# Reading a designed interface on a Sphingomonadales general stress protein

The target is a general stress protein from Sphingomonadales, and this is its sequence: MFMTDTEALKHKFWKALDDSPFVFLQQDSEPGTAVPMTAQLDKDANHAIWFFGRRSSALARGGAVTATFAGKGHEMFARFSGVLSEEPSRERLDQFWGKPVEAWYPQGKQDPELILLRMDLGQAEIWNSDLGFLDTARMLFGFDMLDEAKQEHTETML

The starting binder is a minibinder of 77 residues, four short helices joined by loops: SKEEYEFYQTLRLIINQLFYSGDWDEEYMKELFSNKEILEGMLKMLETSIKQFKENGDPIGYNTAKEVYEKVKKFRQ

Backbone model:
């Protein structure tokens, strides 16, 4: 079995995201306003990720978004684009529904504030870099780490 | 500006890397947080993330960020 370096990196990305599914999500119309969100994943649907949220939030309006991600073990960073919209499938909502969500949405799956957002994925930039915790303090006061991360940069469609 | 955006995104990658993974080396964290300015900065960034998870309606992220906050807060002592 032959797997390209790009295909191997994409497999590593999905595993890393599954292990720690937290991203910062930005609406591209409002740069600099990225917020943290928890991705819901389906391993059989490799072109989309989902988010629970409040219908009243800015994210619920949808549109072009950019996600940034750093995986466990400090070995992977990614920035990837997509389009955010309301997920129409009740089966998807049922699939991801659980106690943490139930606790916050007292009217259940019919709660008027509940929305399940789908991000249809586009291009990704993936860095396979070990930044270490001591380098974290340095990056808080400078930009030198960005050049090192770019050396292992791969652009691909997800 | 583009430079400001890229700087801000780099900080968020670092935060993601350290705190939202939930898996970190305590000896490394002792060394890092021996600097009080770094410790207080990280606690403030975590407070912001907790607020944002709550406002945007993400209970899983909220619970995880609170757990990380409490772990980091122990280094104040």
């Amino acid at each position: 079995m032959f797997m390209t370096d790009t295909e191997a990196l994409k497999h590593k990305f999905w595993k890393a995201l599954d292990d720690s599914p937290f991203v910062f999500l930005q609406q591209d119309s409002e740069p600099g306003t990225a917020v943290p969100m928890t991705a819901q994943l389906d391993k059989d649907a490799n072109h989309a990720i989902w988010f629970f949220g409040r219908r009243s939030s800015a994210l619920a309006r949808g549109g072009a978004v950019t996600a940034t991600f750093a995986g466990k073990g400090h070995e992977m960073f990614a920035r990837f684009s997509g389009v955010l919209s309301e997920e129409p499938s009740r089966e998807r909502l049922d699939q991801f529904w659980g106690k943490p969500v139930e606790a916050w949405y007292p009217q259940g799956k019919q709660d008027p504030e509940l929305i399940l957002l789908r991000m249809d994925l586009g291009q990704a930039e993936i860095w396979n870099s070990d930044l270490g915790f001591l380098d974290t303090a340095r990056m808080l006061f400078g930009f030198d780490m960005l050049d090192e991360a770019k050396q292992e940069h791969t652009e691909t469609m997800l | 500006s583009k430079e400001e955006y890229e700087f801000y995104q780099t900080l968020r990658l670092i935060i993601n890397q350290l705190f939202y993974s939930g898996d970190w080396d305590e000896e490394y964290m002792k060394e890092l947080f021996s600097n009080k300015e770094i410790l207080e900065g990280m606690l403030k960034m975590l407070e912001t993330s907790i607020k944002q998870f709550k406002e945007n309606g993400d209970p899983i992220g909220y619970n995880t960020a609170k757990e990380v906050y409490e772990k980091v807060k122990k280094f104040r002592q």

Look first at the site. Its floor is greasy. Strands supply the target's Phe22, Val23, Phe24, Phe69, Ala70 and Phe77, and helices supply Trp104, Phe133, Ala137 and Leu140. Polar groups sit among them, including Lys72, His74 and Arg54.

The binder's helix 1 runs across the strands and up to the helix carrying Phe133 and Leu140. Helix 3, the loop after it and helix 4 cover a second patch, from Pro36 and Thr38 to Trp104.

Every structure and every ranking here is computed; no binding has been measured. At each step, substitutions go into the best design so far, which I call the reference. Try guessing each result before I give it.

## 1. Asn16Leu and Gly22Glu

Position 16 is in the middle of helix 1, and position 22 is in the loop that follows. With both substitutions the design ranks higher, and it becomes the new reference. Asn16 lies against the target's Phe24 and Ala70; Leu16 packs against Phe22. Neither Gly22 nor Glu22 makes a steady contact. A likely reason for the gain is that a greasy side chain suits this aromatic surface better than a polar amide, though the two changes arrive together.

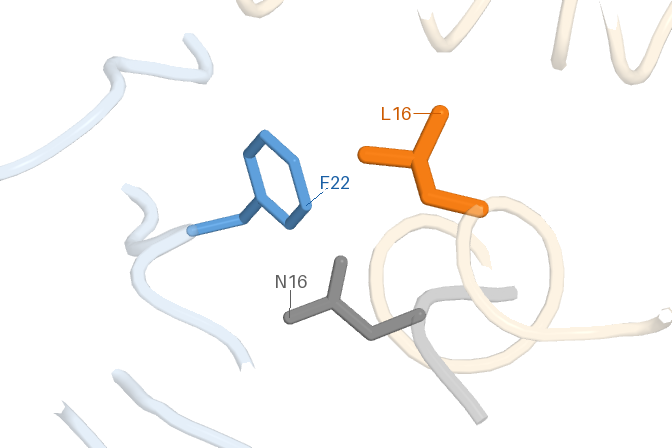
Asn16Leu, with the old side chain gray, the new one orange and the target's Phe22 blue; the old binder is laid onto the new pose. Each close-up shows one of several predicted models, with close polar atoms joined by dashes; the text follows the consensus of the predictions, so the two can differ.

## 2. Arg12His, Ile14Thr, Leu18Thr and Gln52Met

Three of these are on helix 1 and the fourth is on helix 3. Together they rank level with the reference, which stays. His12 still meets the target's Phe24, and Met52 still covers Val35 and Pro36. Thr14 trades Thr136 for Lys72 and Phe133, while Thr18 loses Phe133 and keeps only a faint touch on Lys72. The binder also shifts, and Tyr5 gives up its hydrogen bonds to the backbone of Gly32 and Ala34. Gains and losses may offset one another, but the contacts don't settle it.

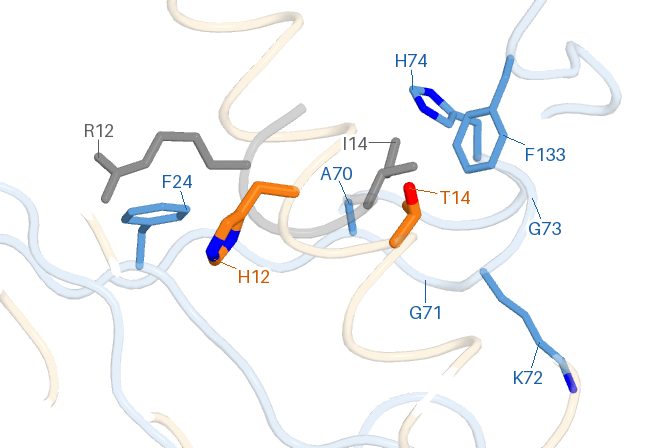
Ile14Thr and Arg12His beside target residues that include Phe24, Lys72, His74 and Phe133.

## 3. Leu13Phe and Gly57His

One substitution is on helix 1, the other in the loop between helices 3 and 4. The pair ranks much lower, so the reference stands. Leu13 touches five target residues, from Phe22 to Phe24 plus Phe69 and Ala70; Phe13 reaches only Thr68 and Phe77. At 57, a backbone hydrogen bond to Tyr105 gives way to one from the histidine side chain to the backbone of Trp104. The larger, rigid ring at 13 perhaps fits poorly where leucine nestled, but His57 could share the blame.

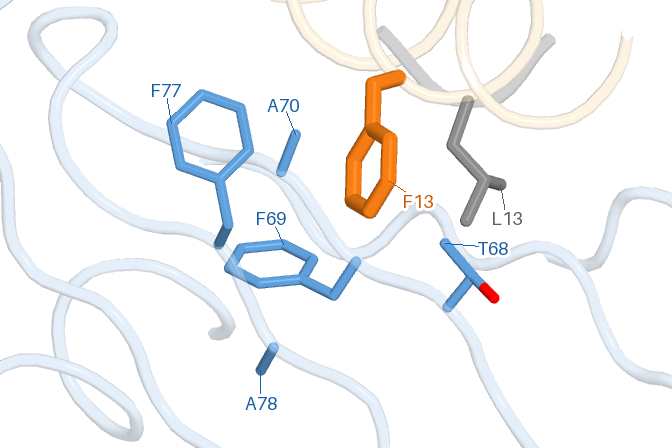
Leu13Phe near the target's Thr68, Phe69, Ala70 and Phe77, with the old binder laid onto the new pose.

## 4. Phe7Tyr, Asp23Arg, Asp58Ala and Tyr62Trp

These four are spread from helix 1 to helix 4. The result ranks much lower than the reference, which is kept. The model no longer places the binder with confidence, so there are no new contacts to read. What was at stake is clear: Phe7 packs against the target's Met139 and Leu140, Asp23 bonds to the backbone of Phe133, Asp58 bonds to Thr38 through both side chain and backbone, and Tyr62 lies on Trp104. Alanine can't form Asp58's side-chain bonds, a plausible part of the loss, but nothing here isolates it.

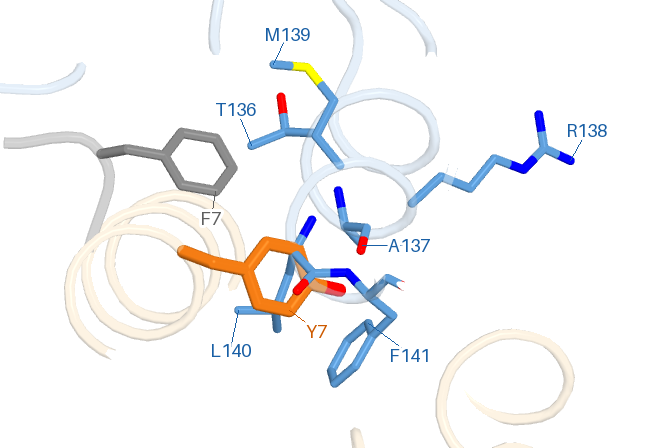
Phe7Tyr near the target's Met139, Leu140 and Phe141, with the variant laid onto the earlier design's pose.

## 5. Leu11Phe, Arg12Gln, Ile60Leu and Tyr62Arg

Two changes fall on helix 1 and two on helix 4. This set, too, ranks much lower, and the reference doesn't move. Yet the direct contacts look much alike: Phe11 still meets the target's Leu140, Gln12 still meets Phe24, and Arg62 still meets Trp104. Leu60 keeps Thr38 but loses Pro100. The binder shifts, and Tyr5 again loses its bonds to the backbone of Gly32 and Ala34. These contacts don't account for so large a drop.

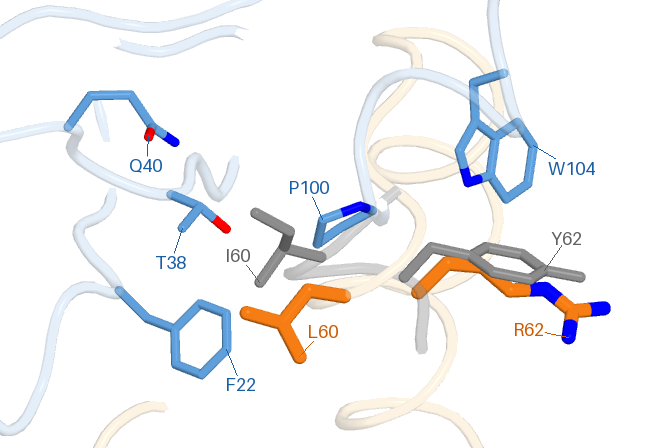
Ile60Leu and Tyr62Arg beside the target's Thr38, Pro100 and Trp104.

## 6. Glu6Arg, Phe19Met, Gly57Lys and Lys71Arg

Helix 1 takes two substitutions, the loop before helix 4 takes one, and helix 4 itself takes one. The design ranks higher and becomes the new reference. Glu6 gives up a salt bridge with the target's Arg79, and Arg6 rests on Phe143 instead. Phe19 has no steady contact, whereas Met19 reaches Phe22. Lys57 loses glycine's backbone bond to Tyr105 but packs on Trp104 and Tyr105. Residue 71 contacts nothing steadily in either form. Met19's new greasy contact may help, but the four changes can't be separated.

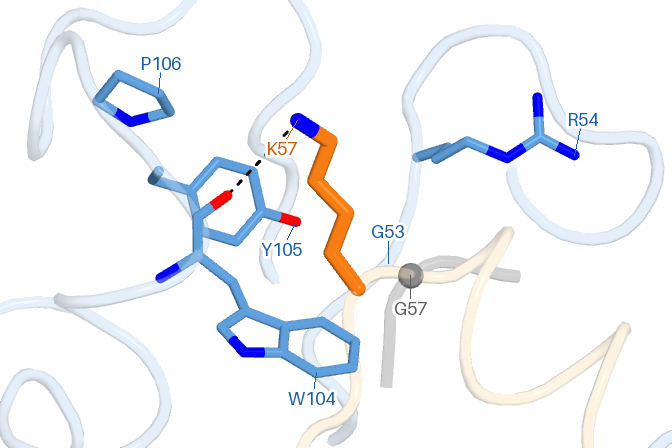
Gly57Lys near the target's Arg54, Trp104 and Tyr105.

## 7. Thr10Ser and Leu16Met

Both positions are on helix 1, and the pair ranks lower; the reference remains. Leu16 now sits among the target's Phe22, Val23, Phe24, Thr68, Phe69 and Ala70. Met16 keeps all of these except Ala70. Ser10 leaves Ala137, packs on Leu140 and Phe141, and adds a side-chain hydrogen bond to the backbone of Leu140. Methionine is longer and more flexible than leucine, so it may be held less snugly in this pocket.

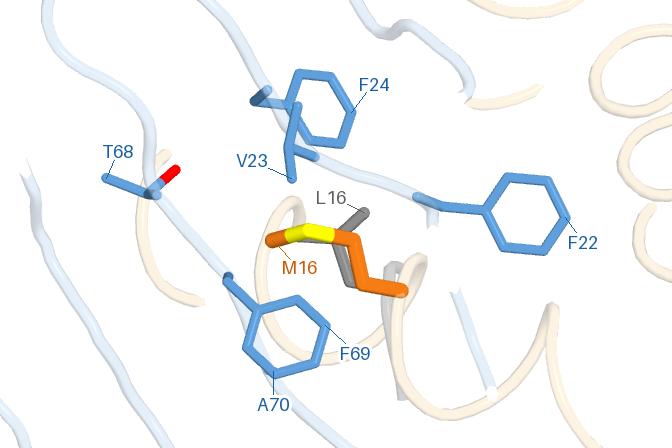
Leu16Met among the target's Phe22, Val23, Phe24, Thr68, Phe69 and Ala70.

## 8. Met29Ile and Leu32Tyr

Now helix 2, at the edge of the interface. The two substitutions leave the design level with the reference, which is retained. Residue 29 has no steady contact before or after. Leu32 packs on the target's Leu134, and Tyr32 packs on Thr136 instead. One modest contact replaces another, which is consistent with so little change.

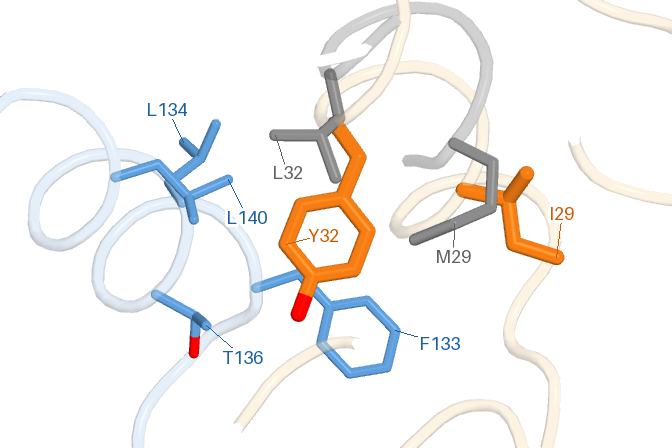
Leu32Tyr and Met29Ile near the target's Phe133, Leu134, Thr136 and Leu140.

## 9. Gln17Asp and Phe53Ile

Gln17 is on helix 1 and Phe53 on helix 3. Swapping both makes the design rank much lower, so the reference holds. Gln17 packs on the target's Ala70, Phe77 and Phe133 and bonds to the backbone of Gly73. Asp17 turns to His74, with hydrogen bonds to its side chain and backbone, and keeps Phe133 but not Phe77. Ile53 keeps Pro36, loses Met37 and touches Phe22. A shorter, charged side chain probably suits the aromatic part of this pocket poorly, though Ile53 may contribute as well.

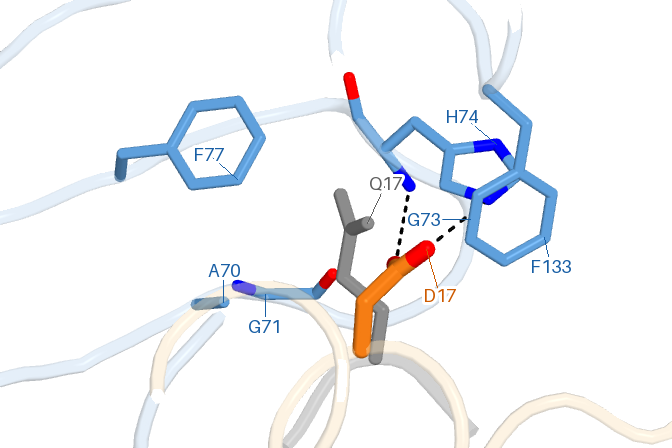
Gln17Asp near the target's Gly73, His74, Phe77 and Phe133.

## 10. Arg12Trp, Leu16Ala, Leu32Gly and Asp58Glu

Here the substitutions touch helix 1 twice, helix 2 once and the loop before helix 4 once. The outcome ranks much lower, and the reference carries on. No trustworthy placement comes out of the model, so only the old contacts can be discussed. Arg12 lies on the target's Phe24 and Ala34, Leu16 fills its six-residue pocket, Leu32 meets Leu134, and Asp58 bonds to Thr38. Alanine is too small to fill leucine's space at 16, a reasonable suspicion rather than a proven cause.

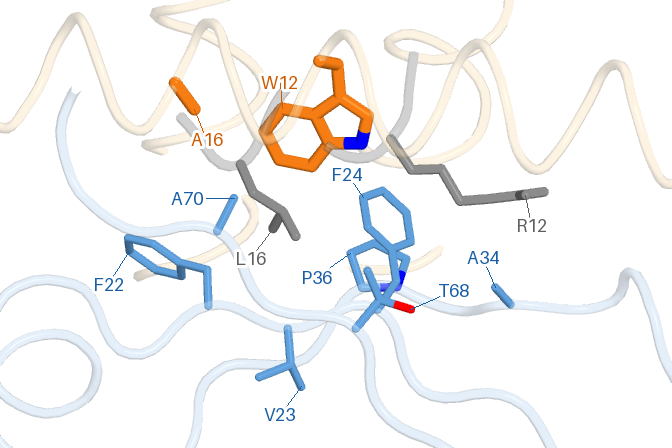
Leu16Ala and Arg12Trp near the target's Phe22, Phe24, Ala34 and Ala70, with the variant laid onto the earlier design's pose.

## 11. Leu16Phe, Tyr28Phe, Phe53His and Glu55Gln

One change each on helices 1 and 2, and two on helix 3. Once more the design ranks much lower, leaving the reference in place. The binder adopts a different pose. Phe16 keeps only the target's Phe24 out of leucine's six partners, His53 leaves Pro36 and Met37 for Thr33, and residue 55 loses its backbone bond to Arg54. Phe28 keeps both Phe133 and Leu134. The bulkier ring at 16 may not fit, but the data can't separate it from the others.

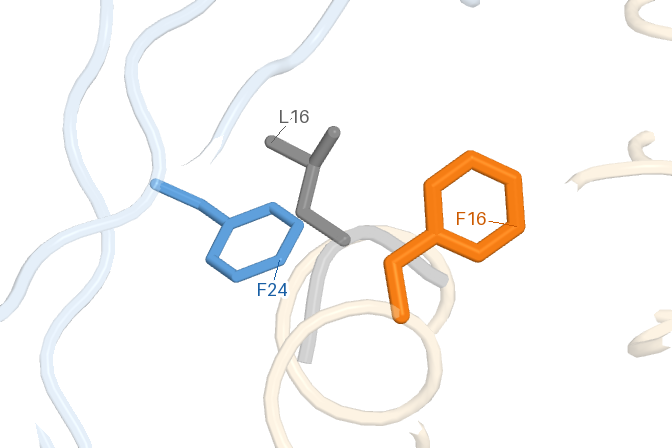
Leu16Phe beside the target's Phe24, with the old binder laid onto the new pose.

## 12. Leu13Tyr and Ser49Glu

Position 13 returns, joined by position 49 on helix 3. The pair ranks much lower; the reference is unchanged. The model gives no reliable pose for it. In the reference, Leu13 packs on the target's Thr68 and Phe77, while Ser49 only grazes Phe24 and Pro36. Tyrosine is bulkier than leucine and brings a polar hydroxyl, which may be hard to accommodate here, although Glu49 isn't excluded as a cause.

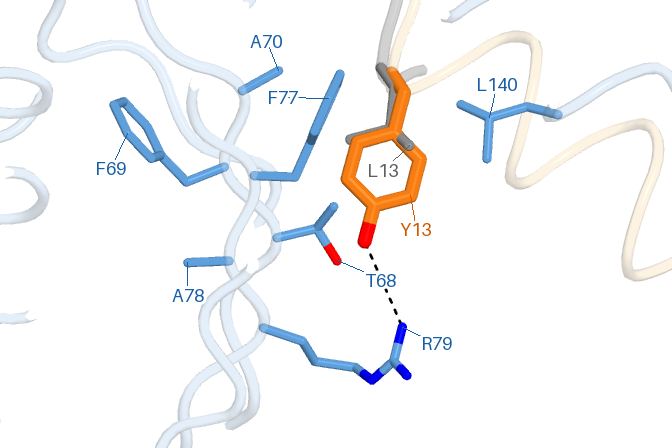
Leu13Tyr near the target's Thr68, Phe69, Phe77 and Leu140.

## 13. Gln9Met, Gln17Met, Met19Val and Tyr28Met

Three substitutions line helix 1 and one is on helix 2. They rank much lower as a set, and the reference persists. Many contacts survive: Met9 packs on the target's Thr68, Val19 stays on Phe22, and Met28 stays on Phe133 and Leu134. Met17 keeps Phe77 and Phe133 but loses Ala70 and the bond to the backbone of Gly73. Methionine can't replace glutamine's hydrogen bonding, which may explain part of the fall.

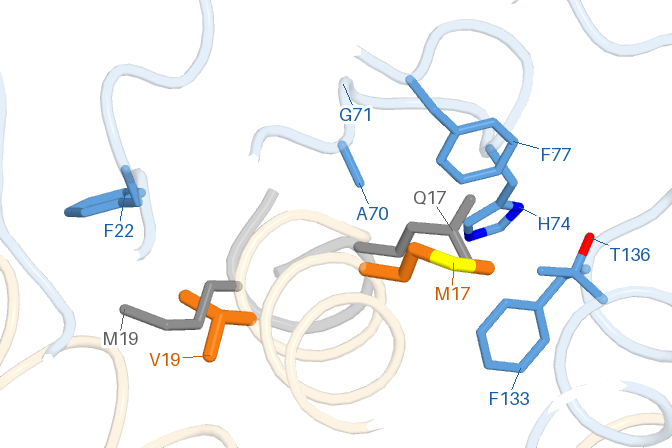
Gln17Met and Met19Val near the target's Phe22, His74, Phe77 and Phe133.

## 14. Leu13Pro and Tyr62Phe

Helix 1 and helix 4 change together, and the design ranks lower. We keep the reference. Pro13 holds on to the target's Phe77 but loses Thr68, while Phe62 still packs on Trp104. Proline lacks the backbone hydrogen that helices use for their internal bonding, so strain in helix 1 is a fair inference. Losing Tyr62's hydroxyl could matter as well.

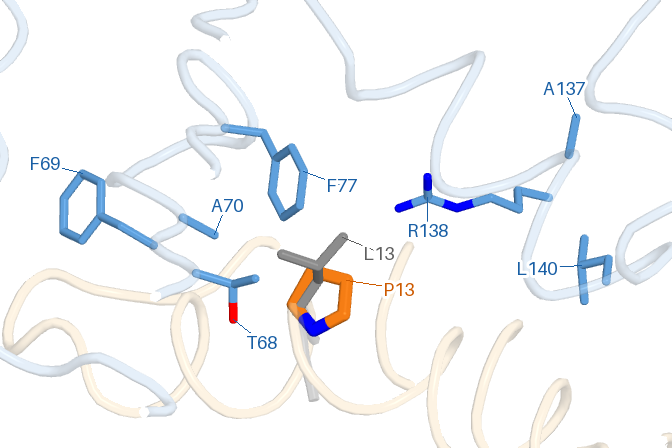
Leu13Pro near the target's Thr68, Phe69, Phe77 and Leu140.

## 15. Met19Tyr, Phe53Tyr, Glu55Lys and Lys57Gly

This step changes helix 1, helix 3 twice, and the following loop. It ranks much lower, so the reference survives. Tyr19 swaps the target's Phe22 for Phe133. Tyr53 keeps Pro36 and Met37, and Lys55 keeps the backbone bond to Arg54. Gly57 recovers a backbone bond to Tyr105 but loses lysine's packing on Trp104 and Tyr105. The binder shifts, and Arg12, Leu13 and Ile60 each lose a contact. No single contact explains the size of the fall.

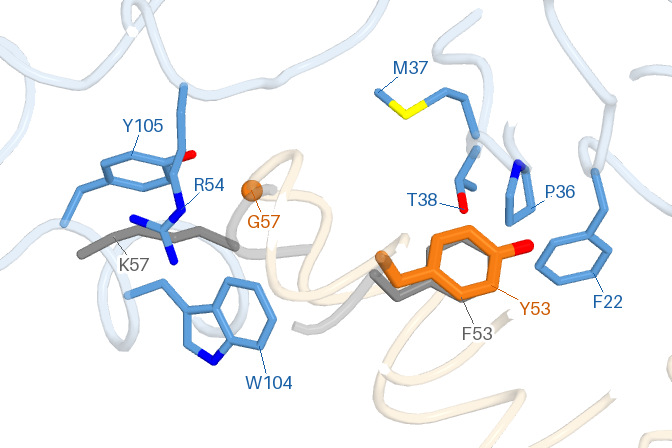
Phe53Tyr and Lys57Gly near the target's Pro36, Met37, Trp104 and Tyr105.

## 16. Tyr20Ala and Ser21Asp

We are at the end of helix 1 and the start of its loop. With these two substitutions the design ranks higher and takes over as the reference. Tyr20 bonds to the target's Asp19 and packs on Asp19, Ser20, Gly71 and Lys72; Ala20 keeps only Lys72. Ser21 has no steady contact, while Asp21 packs on Lys72. Opposite charges at Asp21 and Lys72 may more than repay the lost tyrosine contacts, though the pair is never split.

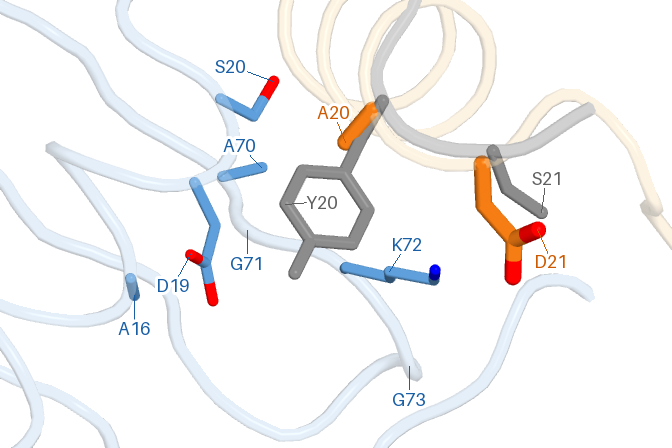
Tyr20Ala and Ser21Asp near the target's Asp19, Ser20, Gly71 and Lys72.

## 17. Gln17Leu, Met19Lys, Leu32Lys and Glu55Ser

Helix 1 carries two of these, helices 2 and 3 one each. The design ranks much lower, and the reference stays put. Its pose can't be trusted, so again we read only what was there: Gln17 on the target's Phe77 and Phe133, Met19 on Phe22, Leu32 on Ala137, and a backbone bond from Glu55 to Arg54. Placing lysine's charge at greasy positions 19 and 32 is a likely burden, but the group hides each share.

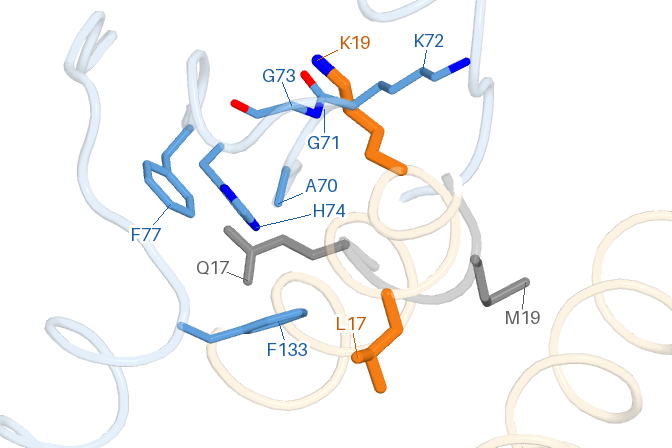
Gln17Leu and Met19Lys near the target's Lys72, His74, Phe77 and Phe133, with the variant laid onto the earlier design's pose.

## 18. Arg12Lys and Glu55Trp

One substitution on helix 1 and one on helix 3 produce a design that ranks level with the reference, so nothing is carried forward. Lys12 keeps the target's Phe24 but loses Ala34. Trp55 keeps the bond to Arg54 and adds packing on Arg54 and Ser57. That bond comes from the binder's backbone, which probably helps it outlast the change of side chain. Elsewhere, Gln9 and Lys57 each lose a hydrogen bond.

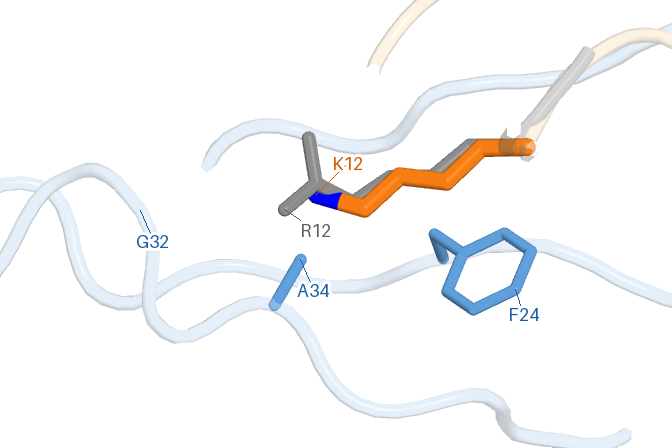
Arg12Lys near the target's Phe24, Gly32 and Ala34.

## 19. Thr10Ser and Glu37Lys

Thr10 is on helix 1, and Glu37 is at the start of helix 3. The new design ranks level, and the reference is kept. Ser10 still packs on the target's Leu140, adds Phe141 and bonds to the backbone of Leu140. Residue 37 has no steady contact either way. Ile14 and Ile38 each lose a contact while Phe7, Leu11 and Leu13 gain one, so the local rearrangement may roughly balance.

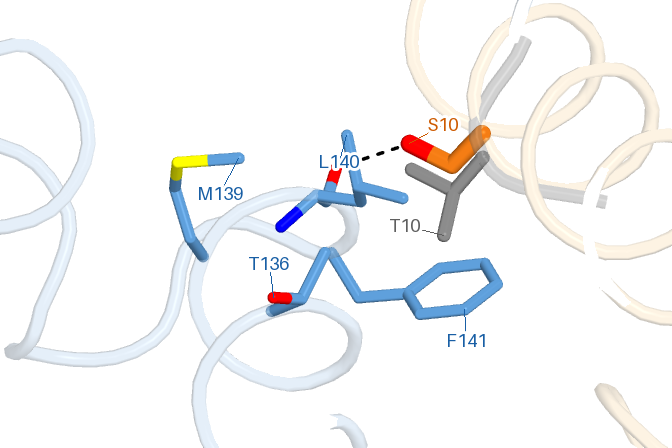
Thr10Ser near the target's Thr136, Met139, Leu140 and Phe141.

## The best design

The best design is the reference set at step 16, which ranks far higher than the start: SKEEYRFYQTLRLIILQLMADEDWDEEYMKELFSNKEILEGMLKMLETSIKQFKENKDPIGYNTAKEVYERVKKFRQ

It carries Glu6Arg, Asn16Leu, Phe19Met, Tyr20Ala, Ser21Asp, Gly22Glu, Gly57Lys and Lys71Arg. Its interface is modelled with confidence, and Arg6 now forms a salt bridge with the target's Asp144.

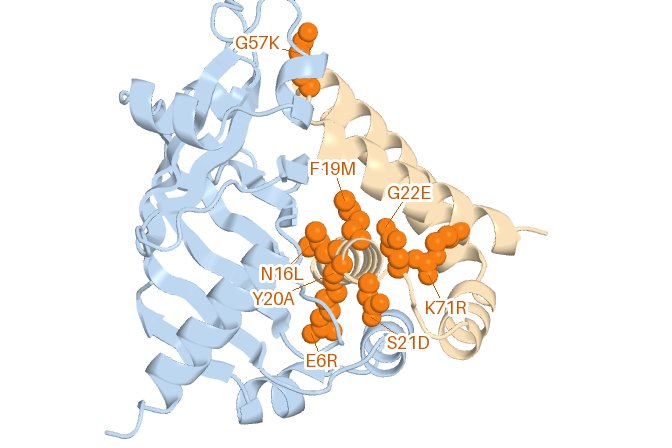
The whole final complex, with the target pale blue, the binder pale orange and the side chains that differ from the start shown as orange spheres.

## What this target wants from a binder

The predictions favor a greasy helix 1 with leucine at 16, set among the target's Phe22, Phe24, Phe69 and Ala70. Methionine, alanine and phenylalanine there all appear in lower-ranking designs, always with other changes. Leucine also looks best at 13, where phenylalanine, tyrosine and proline each come with a drop. At 19, methionine on Phe22 is favored over the valine, tyrosine and lysine tried.

Position 17 seems to want glutamine, which can both pack on Phe77 and Phe133 and hydrogen bond; aspartate, methionine and leucine all sit in losing sets. Position 12 accepts arginine, lysine or histidine in designs that rank level or better. Near Lys72, the favored combination is a small residue at 20 and an acid at 21.

On the second patch, keep phenylalanine at 53 against Pro36 and Met37, aspartate at 58 for Thr38, and tyrosine at 62 on Trp104. Every replacement tried at these three positions falls in a lower-ranking group. Lysine at 57 is favored, but less certainly, because it always changes in company.

What to avoid, then, is extra bulk at 13 and 16, charge facing the aromatic floor, and loss of the polar anchor at 58. Most of these lessons come from grouped substitutions, so testing them one at a time would be the natural way to firm them up.